# Mutation trials on a minibinder against FliW

The target was flagellar assembly factor FliW from Halobacteroidaceae.

Target sequence: MRIETTRFGEIEVSEEEIIIFHQGLYGFKDEKQFMLIEDQETDFFWLQAVHNPDLAFVVTEPWAFCQTYEFDLKESVKRELKINGQEDVLVINIVVVPDNPKEMTMNLKAPLVINKRERIGRQIILEDTSYPVKFKLFSDRDNRKVAGNKKVAGNG

Starting binder sequence: SRKSRERRIARKLERLASQQFPGMGSERIKEIVERLMRILEDSIDDEDEEKVLKISLLFLKVKFR

In silico complex, binder last:
């Protein structure tokens, strides 16, 4: 099928490329179908809404910026996503790109967990951790530590 | 040195931005990159060059379609 996107124009999408977020994303509960578009020359992806040309999130795998990032998935989440092993799991985190590039951040508190095989995903909140919503991508002298728990998934 | 590293990053970013925005003149690209490097001056001390380039290029892609 072909979809419209503001950033990439009209693109061809196969059913295998669509990821279903049955509960949507926080702040975007009505948008449930997304696809990942690799951004050339960077380690970032675009999580493009299939039915909203104007809606795309910058996302990345968190370990590129926080090597100690880890968390346990609740058993209910594993069942919901039909996760049977770590090789099925992709973890990505939303990046916010403001006007001041020093303030570019990644949301470590609310990762997106995707079953790569089943093509379903969910945004979860890591309630019992001290991971920040605004983890700066450019480190500086004020960038302290980020507390973490157990690692959940390997690289995608 | 820090200044040498920043100049190397700026030159690489100018080349990448020129490829990404072929309709933008070289003077405008240089000005945008110079401003970006000034903003990031102290923020890139601890980052490797490749990471800084990729984050910076993404920023430009978001802001300058």
């Amino acid at each position: 099928m072909r979809i419209e996107t503001t950033r990439f124009g009209e693109i061809e999408v196969s059913e295998e490329e669509i990821i279903i977020f049955h509960q949507g994303l926080y702040g975007f509960k009505d948008e449930k179908q997304f696809m990942l578009i690799e951004d050339q020359e960077t380690d970032f992806f675009w999580l493009q809404a299939v039915h909203n040309p104007d809606l795309a999130f910058v996302v990345t795998e968190p370990w590129a910026f926080c090597q100690t990032y880890e968390f346990d998935l609740k058993e209910s989440v594993k069942r919901e996503l039909k996760i049977n092993g770590q090789e099925d799991v992709l973890v990505i985190n939303i990046v916010v790109v403001p006007d001041n590039p020093k303030e570019m951040t990644m949301n470590l508190k609310a990762p997106l967990v995707i079953n790569k095989r089943e093509r379903i995903g969910r945004q979860i909140i890591l309630e019992d951790t001290s991971y920040p919503v605004k983890f700066k991508l450019f480190s500086d002298r004020d960038n302290r530590k980020v507390a973490g728990n157990k690692k959940v998934a390997g690289n995608g | 040195s820090r200044k040498s590293r920043e100049r190397r990053i700026a030159r690489k970013l100018e080349r990448l931005a020129s490829q990404q925005f072929p309709g933008m003149g070289s003077e405008r690209i240089k000005e945008i990159v110079e401003r970006l490097m000034r903003i990031l001056e102290d923020s890139i001390d601890d980052e490797d060059e490749e990471k800084v380039l990729k984050i910076s290029l993404l920023f430009l892609k978001v802001k300058f379609r």

All structures and binding effects here were model predictions, and experiments might show otherwise.

## Trial 1: L40->E

Binder L40, in helix 2, rested against target P101, K102 and F138. The L40->E variant was predicted to perform far worse than the running best, the starting design, and was dropped. Glutamate kept only the F138 contact. A charged group probably suited this largely nonpolar patch poorly.

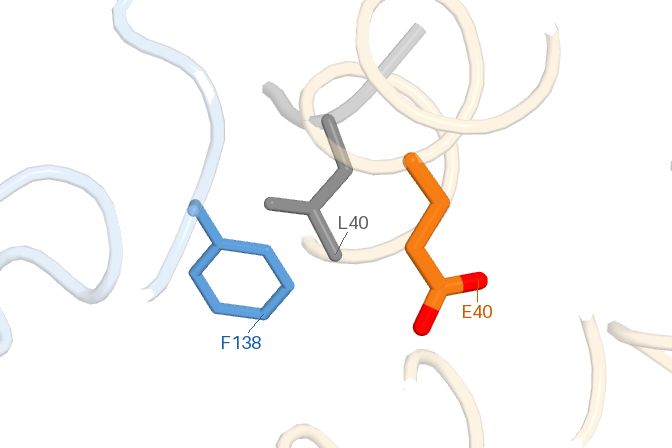
L40->E near target F138, with the old binder laid onto the new pose, the old side chain gray, the new one orange and the target residue blue. Here and below, any dashes link polar atoms that lie close in one sampled model; some don't hold up in repeat predictions, and the text doesn't count them.

## Trial 2: K61->W

Binder K61, in helix 3, formed a salt bridge with target D39 and hydrogen bonds with R7 and Q40. The computed effect of K61->W on binding was strongly detrimental. Tryptophan touched target F8, D39 and W46 but made none of those polar links, and aromatic contact apparently could not replace them.

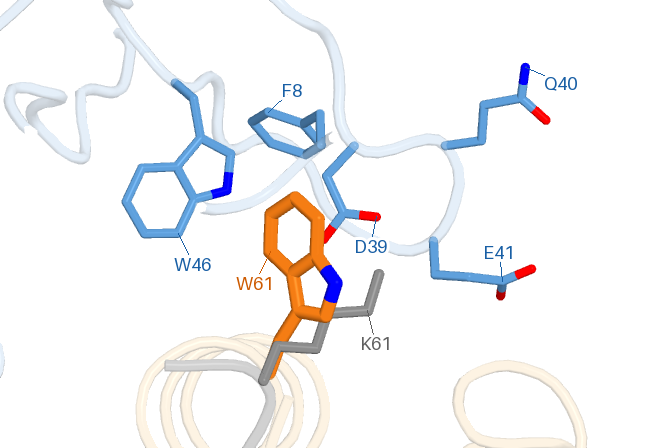
K61->W with target F8, D39, Q40, E41 and W46.

## Trial 3: S56->A

Binder S56, in helix 3, only grazed target F138. With S56->A, the modelled association seemed to hold, but without a gain the mutation was not kept. Alanine was equally marginal against F138, suggesting that the serine hydroxyl contributed little.

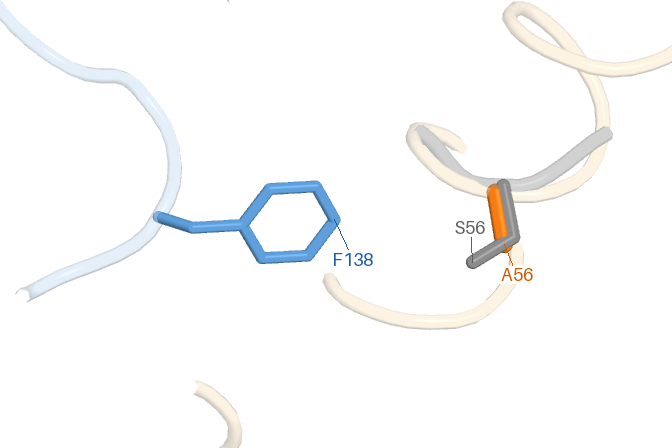
S56->A beside target F138.

## Trial 4: L58->H

Binder L58, in helix 3, lay against target F44 and V58. Predicted binding after L58->H was much weaker. Histidine kept both neighbors, reached target T42 and W46, and hydrogen-bonded to D39. The cost of burying a polar ring among hydrophobic residues probably outweighed the added contacts.

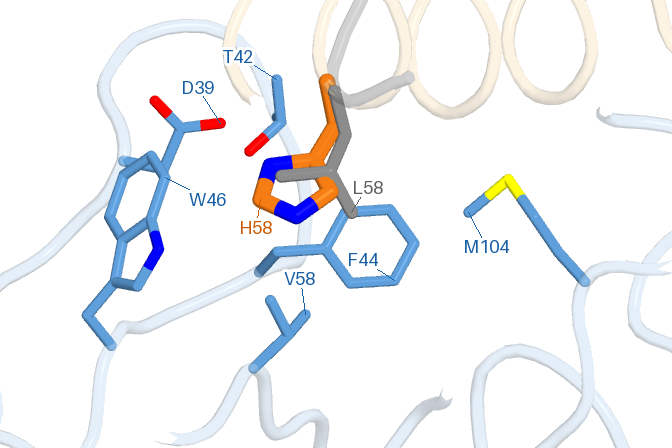
L58->H among target D39, T42, F44, W46 and V58.

## Trial 5: E47->F, K51->L, L58->I and K63->G

Binder loop residue E47 hydrogen-bonded to target S139. In helix 3, K51 touched target F65, L58 met target F44 and V58, and K63 bonded to target V97, P98 and D99. The combined variant was predicted to perform far worse than the running best. It could not be placed reliably on the target, so contacts could not explain the loss.

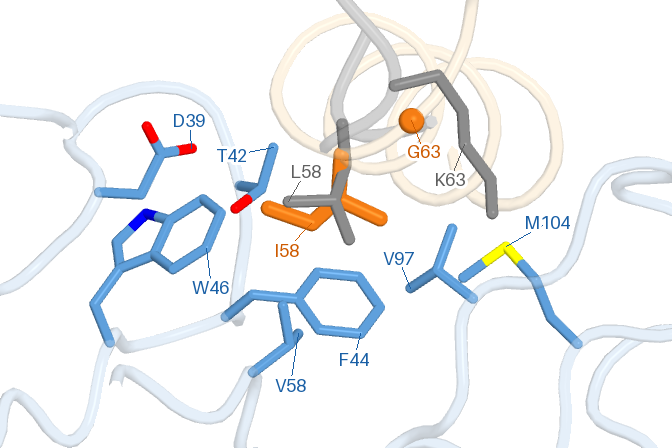
L58->I and K63->G with target F44, W46, V58 and V97.

## Trial 6: S43->L

Binder S43, in the loop between helices 2 and 3, touched target F138. The predicted effect of S43->L on binding was favorable, and this variant became the running best. Leucine contacted both target F138 and K102. Binder D42 also gained a salt bridge to target K102, and binder K51 a hydrogen bond to the target L137 backbone. The larger nonpolar side chain likely filled space beside the phenyl ring and helped seat the loop.

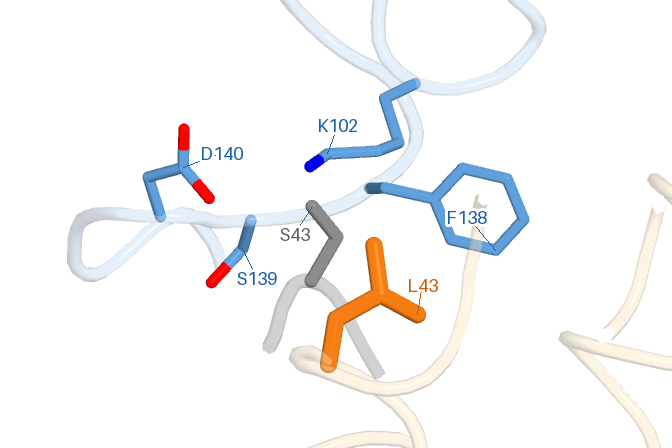
S43->L with target K102, F138, S139 and D140.

## Trial 7: L58->I

In the running best, now carrying L43, binder L58 still met target F44 and V58. With L58->I, the computed association seemed to hold, and leucine was retained. Isoleucine preserved both contacts and added target W46. The site apparently accepted either aliphatic shape, in contrast to histidine.

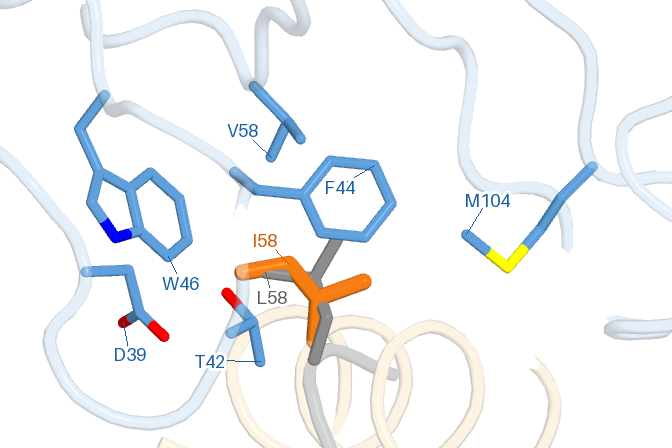
L58->I among target F44, W46, V58 and M104.

## Trial 8: D46->S, D48->E, I55->T and R65->Y

Binder I55, in helix 3, nestled among target F44, F65, M104, L137 and F138. Of the binder's loop residues, D46 skimmed target R144, D48 had no steady partner, and R65 sat near the similarly charged target R7. Predicted binding after these mutations was weaker. T55 lost target F65 and L137, Y65 leaned on target R7, and the other two changed little. A polar threonine in a hydrophobic cluster was a plausible cause, though it was not tested alone.

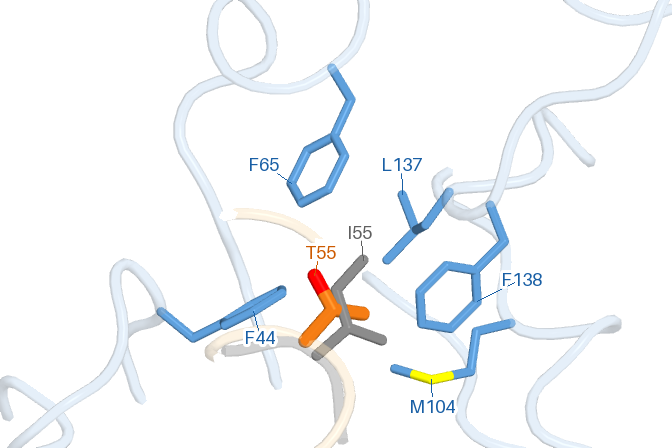
I55->T among target F44, F65, M104, L137 and F138.

## Trial 9: D46->Q, L57->Y, K63->M and R65->W

Binder D46 and R65 lay near target R144 and R7, respectively. In helix 3, L57 touched target T42, and K63 bonded to target V97 and D99. This variant was predicted to perform worse than the running best. Q46 had no steady contact and M63 lost the lysine's bonds, while Y57 shifted to target E41 and W65 met target R7 and F8. The loss could not be assigned to one mutation.

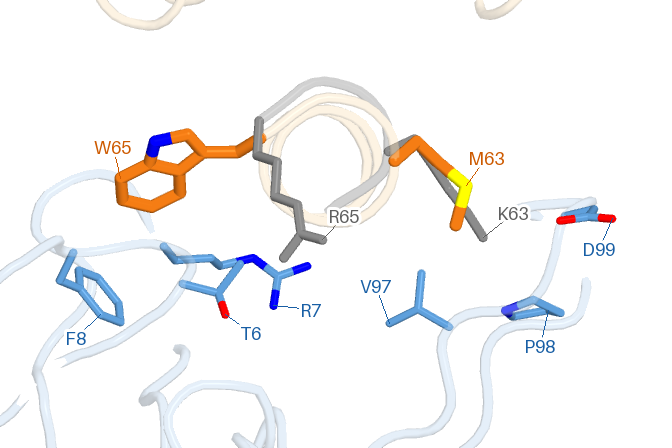
K63->M and R65->W with target R7, F8, V97, P98 and D99.

## Trial 10: E47->A

Binder E47 touched target F138 and hydrogen-bonded to the S139 backbone. The modelled effect of E47->A on binding was detrimental. Alanine made no lasting contact, and binder K51 moved its hydrogen bond from the backbone of target L137 to that of A64. Glutamate may have helped position this edge of the interface.

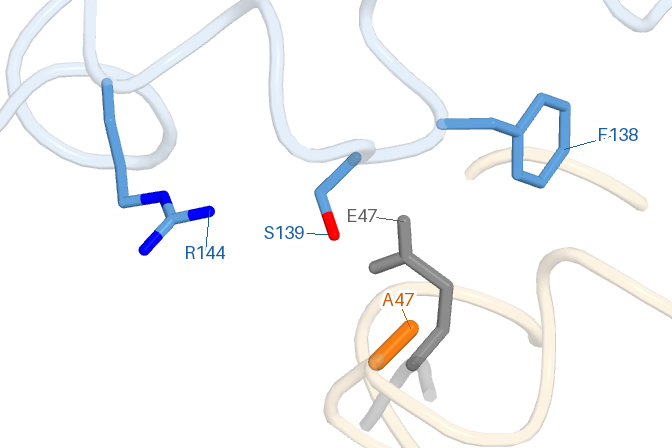
E47->A with target F138, S139 and R144.

## Trial 11: F59->W

Binder F59, in helix 3, lay against target V97, D99, P101 and M104. With F59->W, the predicted association seemed to hold, leaving the running best unchanged. Tryptophan kept those neighbors and added hydrogen bonds to the target backbone at P98 and D99. There was apparently room for the larger ring, though the new bonds brought no clear gain.

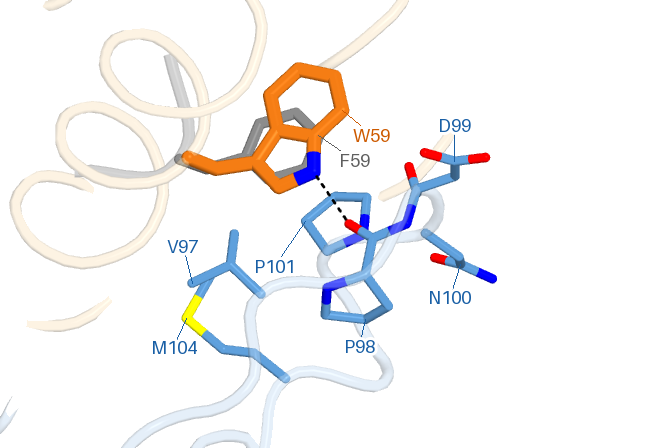
F59->W against target V97, P98, D99, P101 and M104.

## Trial 12: D42->E, L43->M, K54->L and L57->F

In the binder loop, D42 formed a salt bridge with target K102, and L43 touched target K102 and F138. In helix 3, K54 paired with target D43 and, like L57, touched target T42. Computed binding after these mutations was much weaker. M43 kept its neighbors and F57 added target E41, but both salt bridges disappeared. Their loss may have contributed, although neither was isolated.

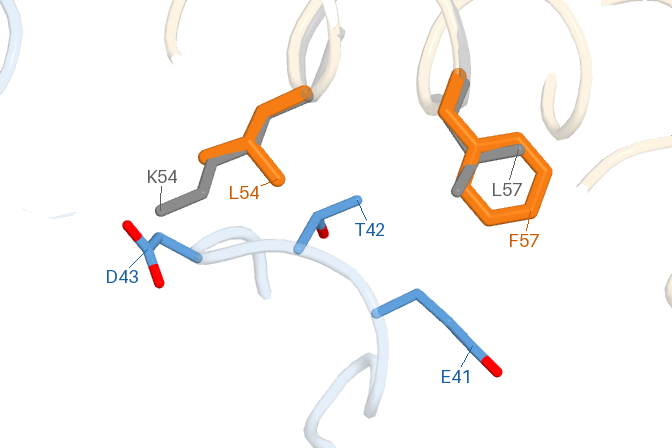
K54->L and L57->F with target E41, T42 and D43.

## Trial 13: E47->K, K54->H, F59->V and R65->W

Binder E47 bonded to target S139, K54 paired with target D43, F59 lay along the target loop around P101, and R65 neighbored target R7. The variant was predicted to perform far worse than the running best. No dependable bound arrangement emerged, so the structural cause remained unknown.

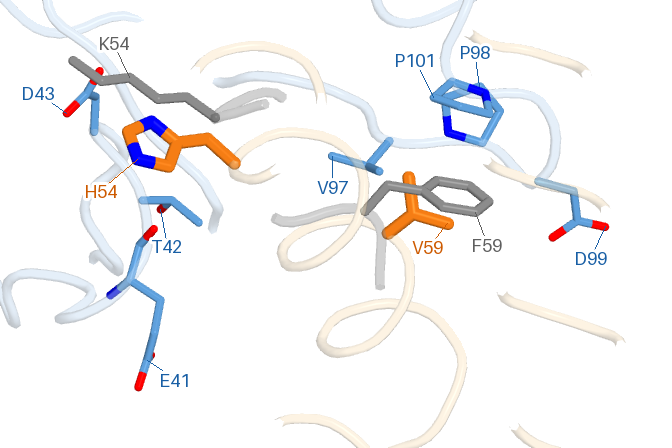
F59->V and K54->H with target T42, D43, V97, D99 and P101.

## Trial 14: E47->Y

Binder E47 reached from its loop to target F138 and the S139 backbone. The predicted effect of E47->Y on binding was strongly detrimental. Tyrosine still touched F138 and hydrogen-bonded to both residues' backbones, but binder K51 and I55 lost contact with target L137. As with alanine, replacing glutamate seemed to disturb neighboring interactions, perhaps more severely because of the ring's bulk.

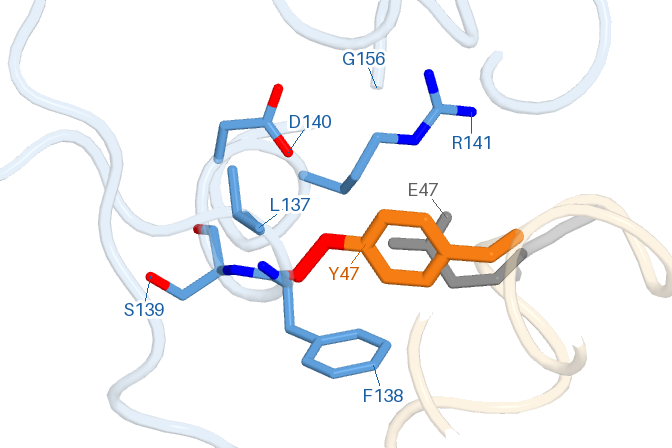
E47->Y near target L137, F138 and S139, with the old binder laid onto the new pose.

## Trial 15: L43->K, D48->Q, L57->S and V62->W

Binder L43 touched target K102 and F138, while D48 had no steady partner. In helix 3, L57 met target T42, and V62 met target W46 and V97. With these mutations, the modelled association seemed to deteriorate sharply. K43 placed a positive charge beside target K102, and S57 hardly reached target T42. W62 added target R7 and V58, while binder K61 and K63 lost hydrogen bonds to target R7 and V97, respectively. Repulsion and crowding were both possible causes.

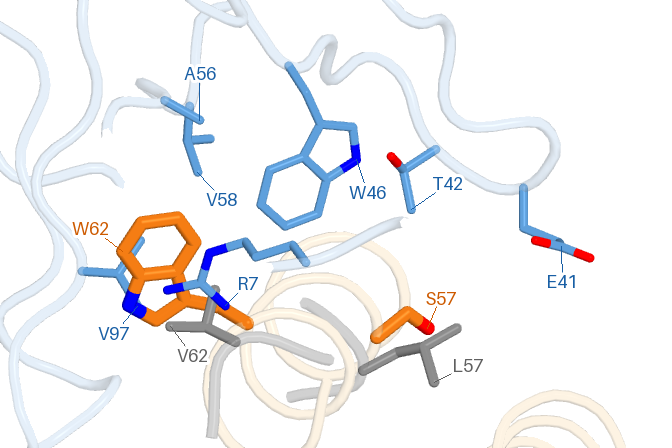
V62->W and L57->S with target R7, T42, W46, V58 and V97.

## Trial 16: I55->V, S56->L, L58->I and F59->W

All four positions lay in binder helix 3. I55 occupied the cluster around target F65 and F138, S56 had no steady contact, L58 met target F44 and V58, and F59 faced the target loop around P101. Predicted binding after these mutations was stronger, and all four joined L43 in the running best.

V55 lost only target L137, and L56 newly reached target P101 and F138. I58 added target D39 and W46, and W59 hydrogen-bonded to the target P98 backbone. Since L58->I and F59->W had each been neutral alone, the new packing at position 56 was a plausible explanation, but V55 or a joint effect could not be excluded.

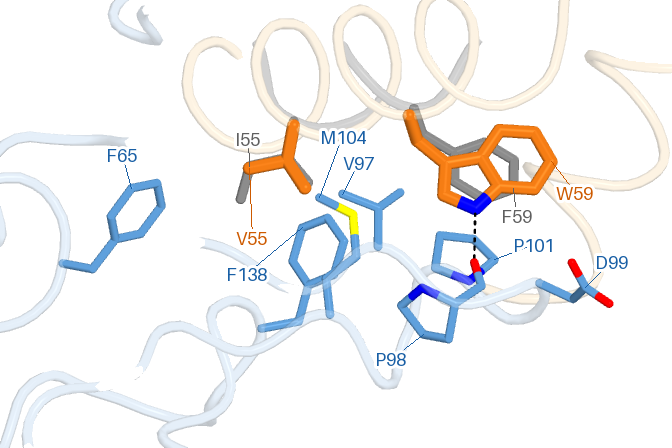
F59->W and I55->V with target F65, V97, P98, P101, M104 and F138.

## Trial 17: E34->G

Binder E34, in helix 2, made no consistent contact with the target. The E34->G variant was predicted to perform on par with the running best and was not kept. Glycine made no steady contact either, so the position probably mattered little to the interface.

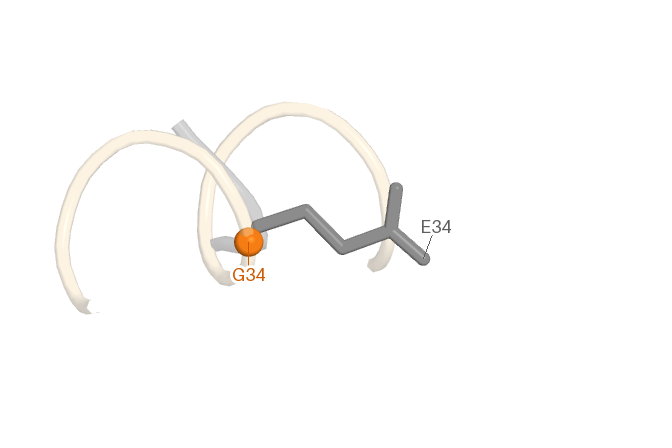
E34->G, with no target residue close enough to be drawn.

## Trial 18: K63->Q

Binder K63 touched target V97 and P98, hydrogen-bonded to the V97 backbone and formed a salt bridge with D99. The computed effect of K63->Q on binding was neutral, and lysine stayed. Glutamine made only a hydrogen bond to the target P98 backbone, suggesting that the salt bridge was dispensable in this design.

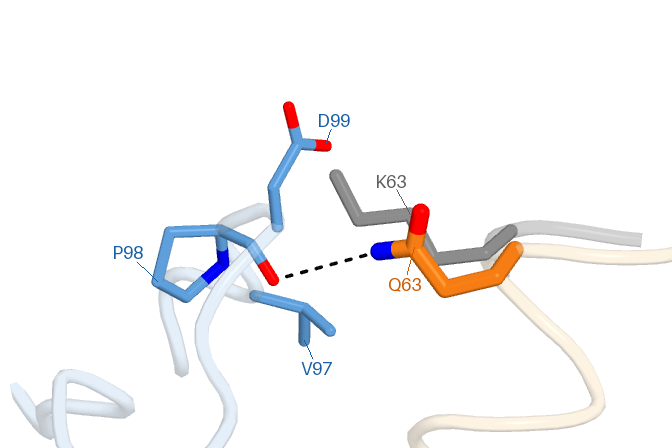
K63->Q with target V97, P98 and D99.

## Trial 19: I39->K, K51->Y, K54->M and I58->V

Binder I39, in helix 2, touched target P101 and K102. In helix 3, K51 engaged target F65, L137 and F138, K54 paired with target D43, and I58 met target D39, F44, W46 and V58. With these mutations, the predicted association seemed to deteriorate greatly. Y51 and M54 gained neighbors, but K39 only brushed the target, and the new valine reached just target T42 and F44. The salt bridges to target D43 and K102 vanished, as did binder E47's contacts. Several of these losses may have acted together.

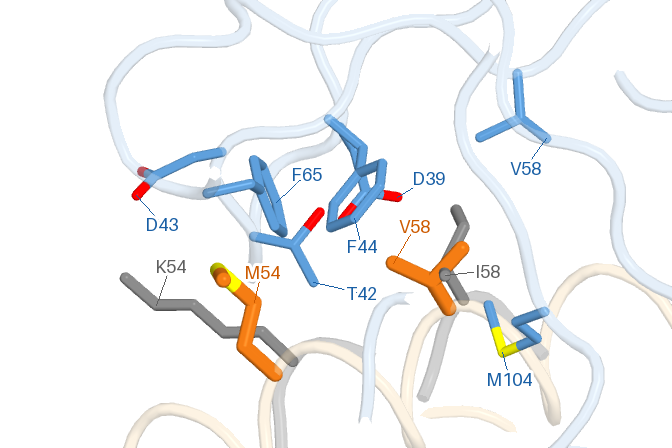
Binder I58->V and K54->M with target T42, D43, F44, V58 and F65.

## The final design

The best design overall came from trial 16. It carried S43->L, I55->V, S56->L, L58->I and F59->W, had a confidently modelled interface, and was predicted to bind better than the start.

Final binder sequence: SRKSRERRIARKLERLASQQFPGMGSERIKEIVERLMRILEDLIDDEDEEKVLKVLLIWLKVKFR

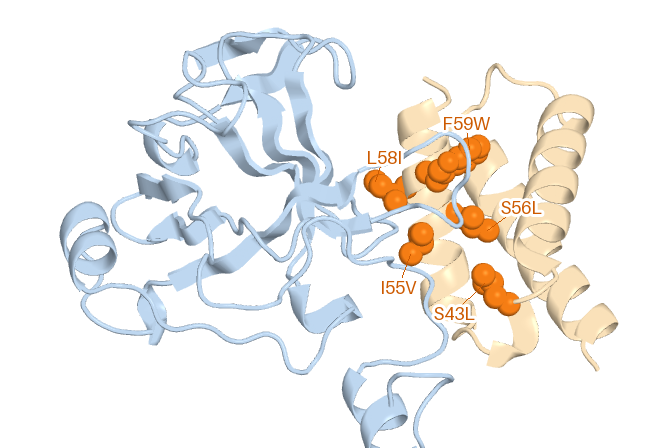
The final complex, with the target pale blue, the binder pale orange and side chains that differ from the start as orange spheres.

## What FliW wanted from a binder

The predictions favored a hydrophobic face on binder helix 3. Aliphatic residues at 55, 58 and 62 covered target F44, W46, V58 and F65, and either phenylalanine or tryptophan at 59 lay against the target loop around P101. Nonpolar residues at binder 39, 40, 43 and 56 extended this face over target P101, K102 and F138, with the clearest support for leucine at 40 and 43.

Around that core, the predictions favored glutamate at binder 47 and lysine at 61, facing target S139 and D39. Salt bridges from binder D42 and K54 may also have helped, while position 63 tolerated glutamine. The changes to avoid were charged or polar side chains in the core, especially at 40 and 58, and aromatic replacements for E47 or K61, which weakened predicted binding even as they made new contacts.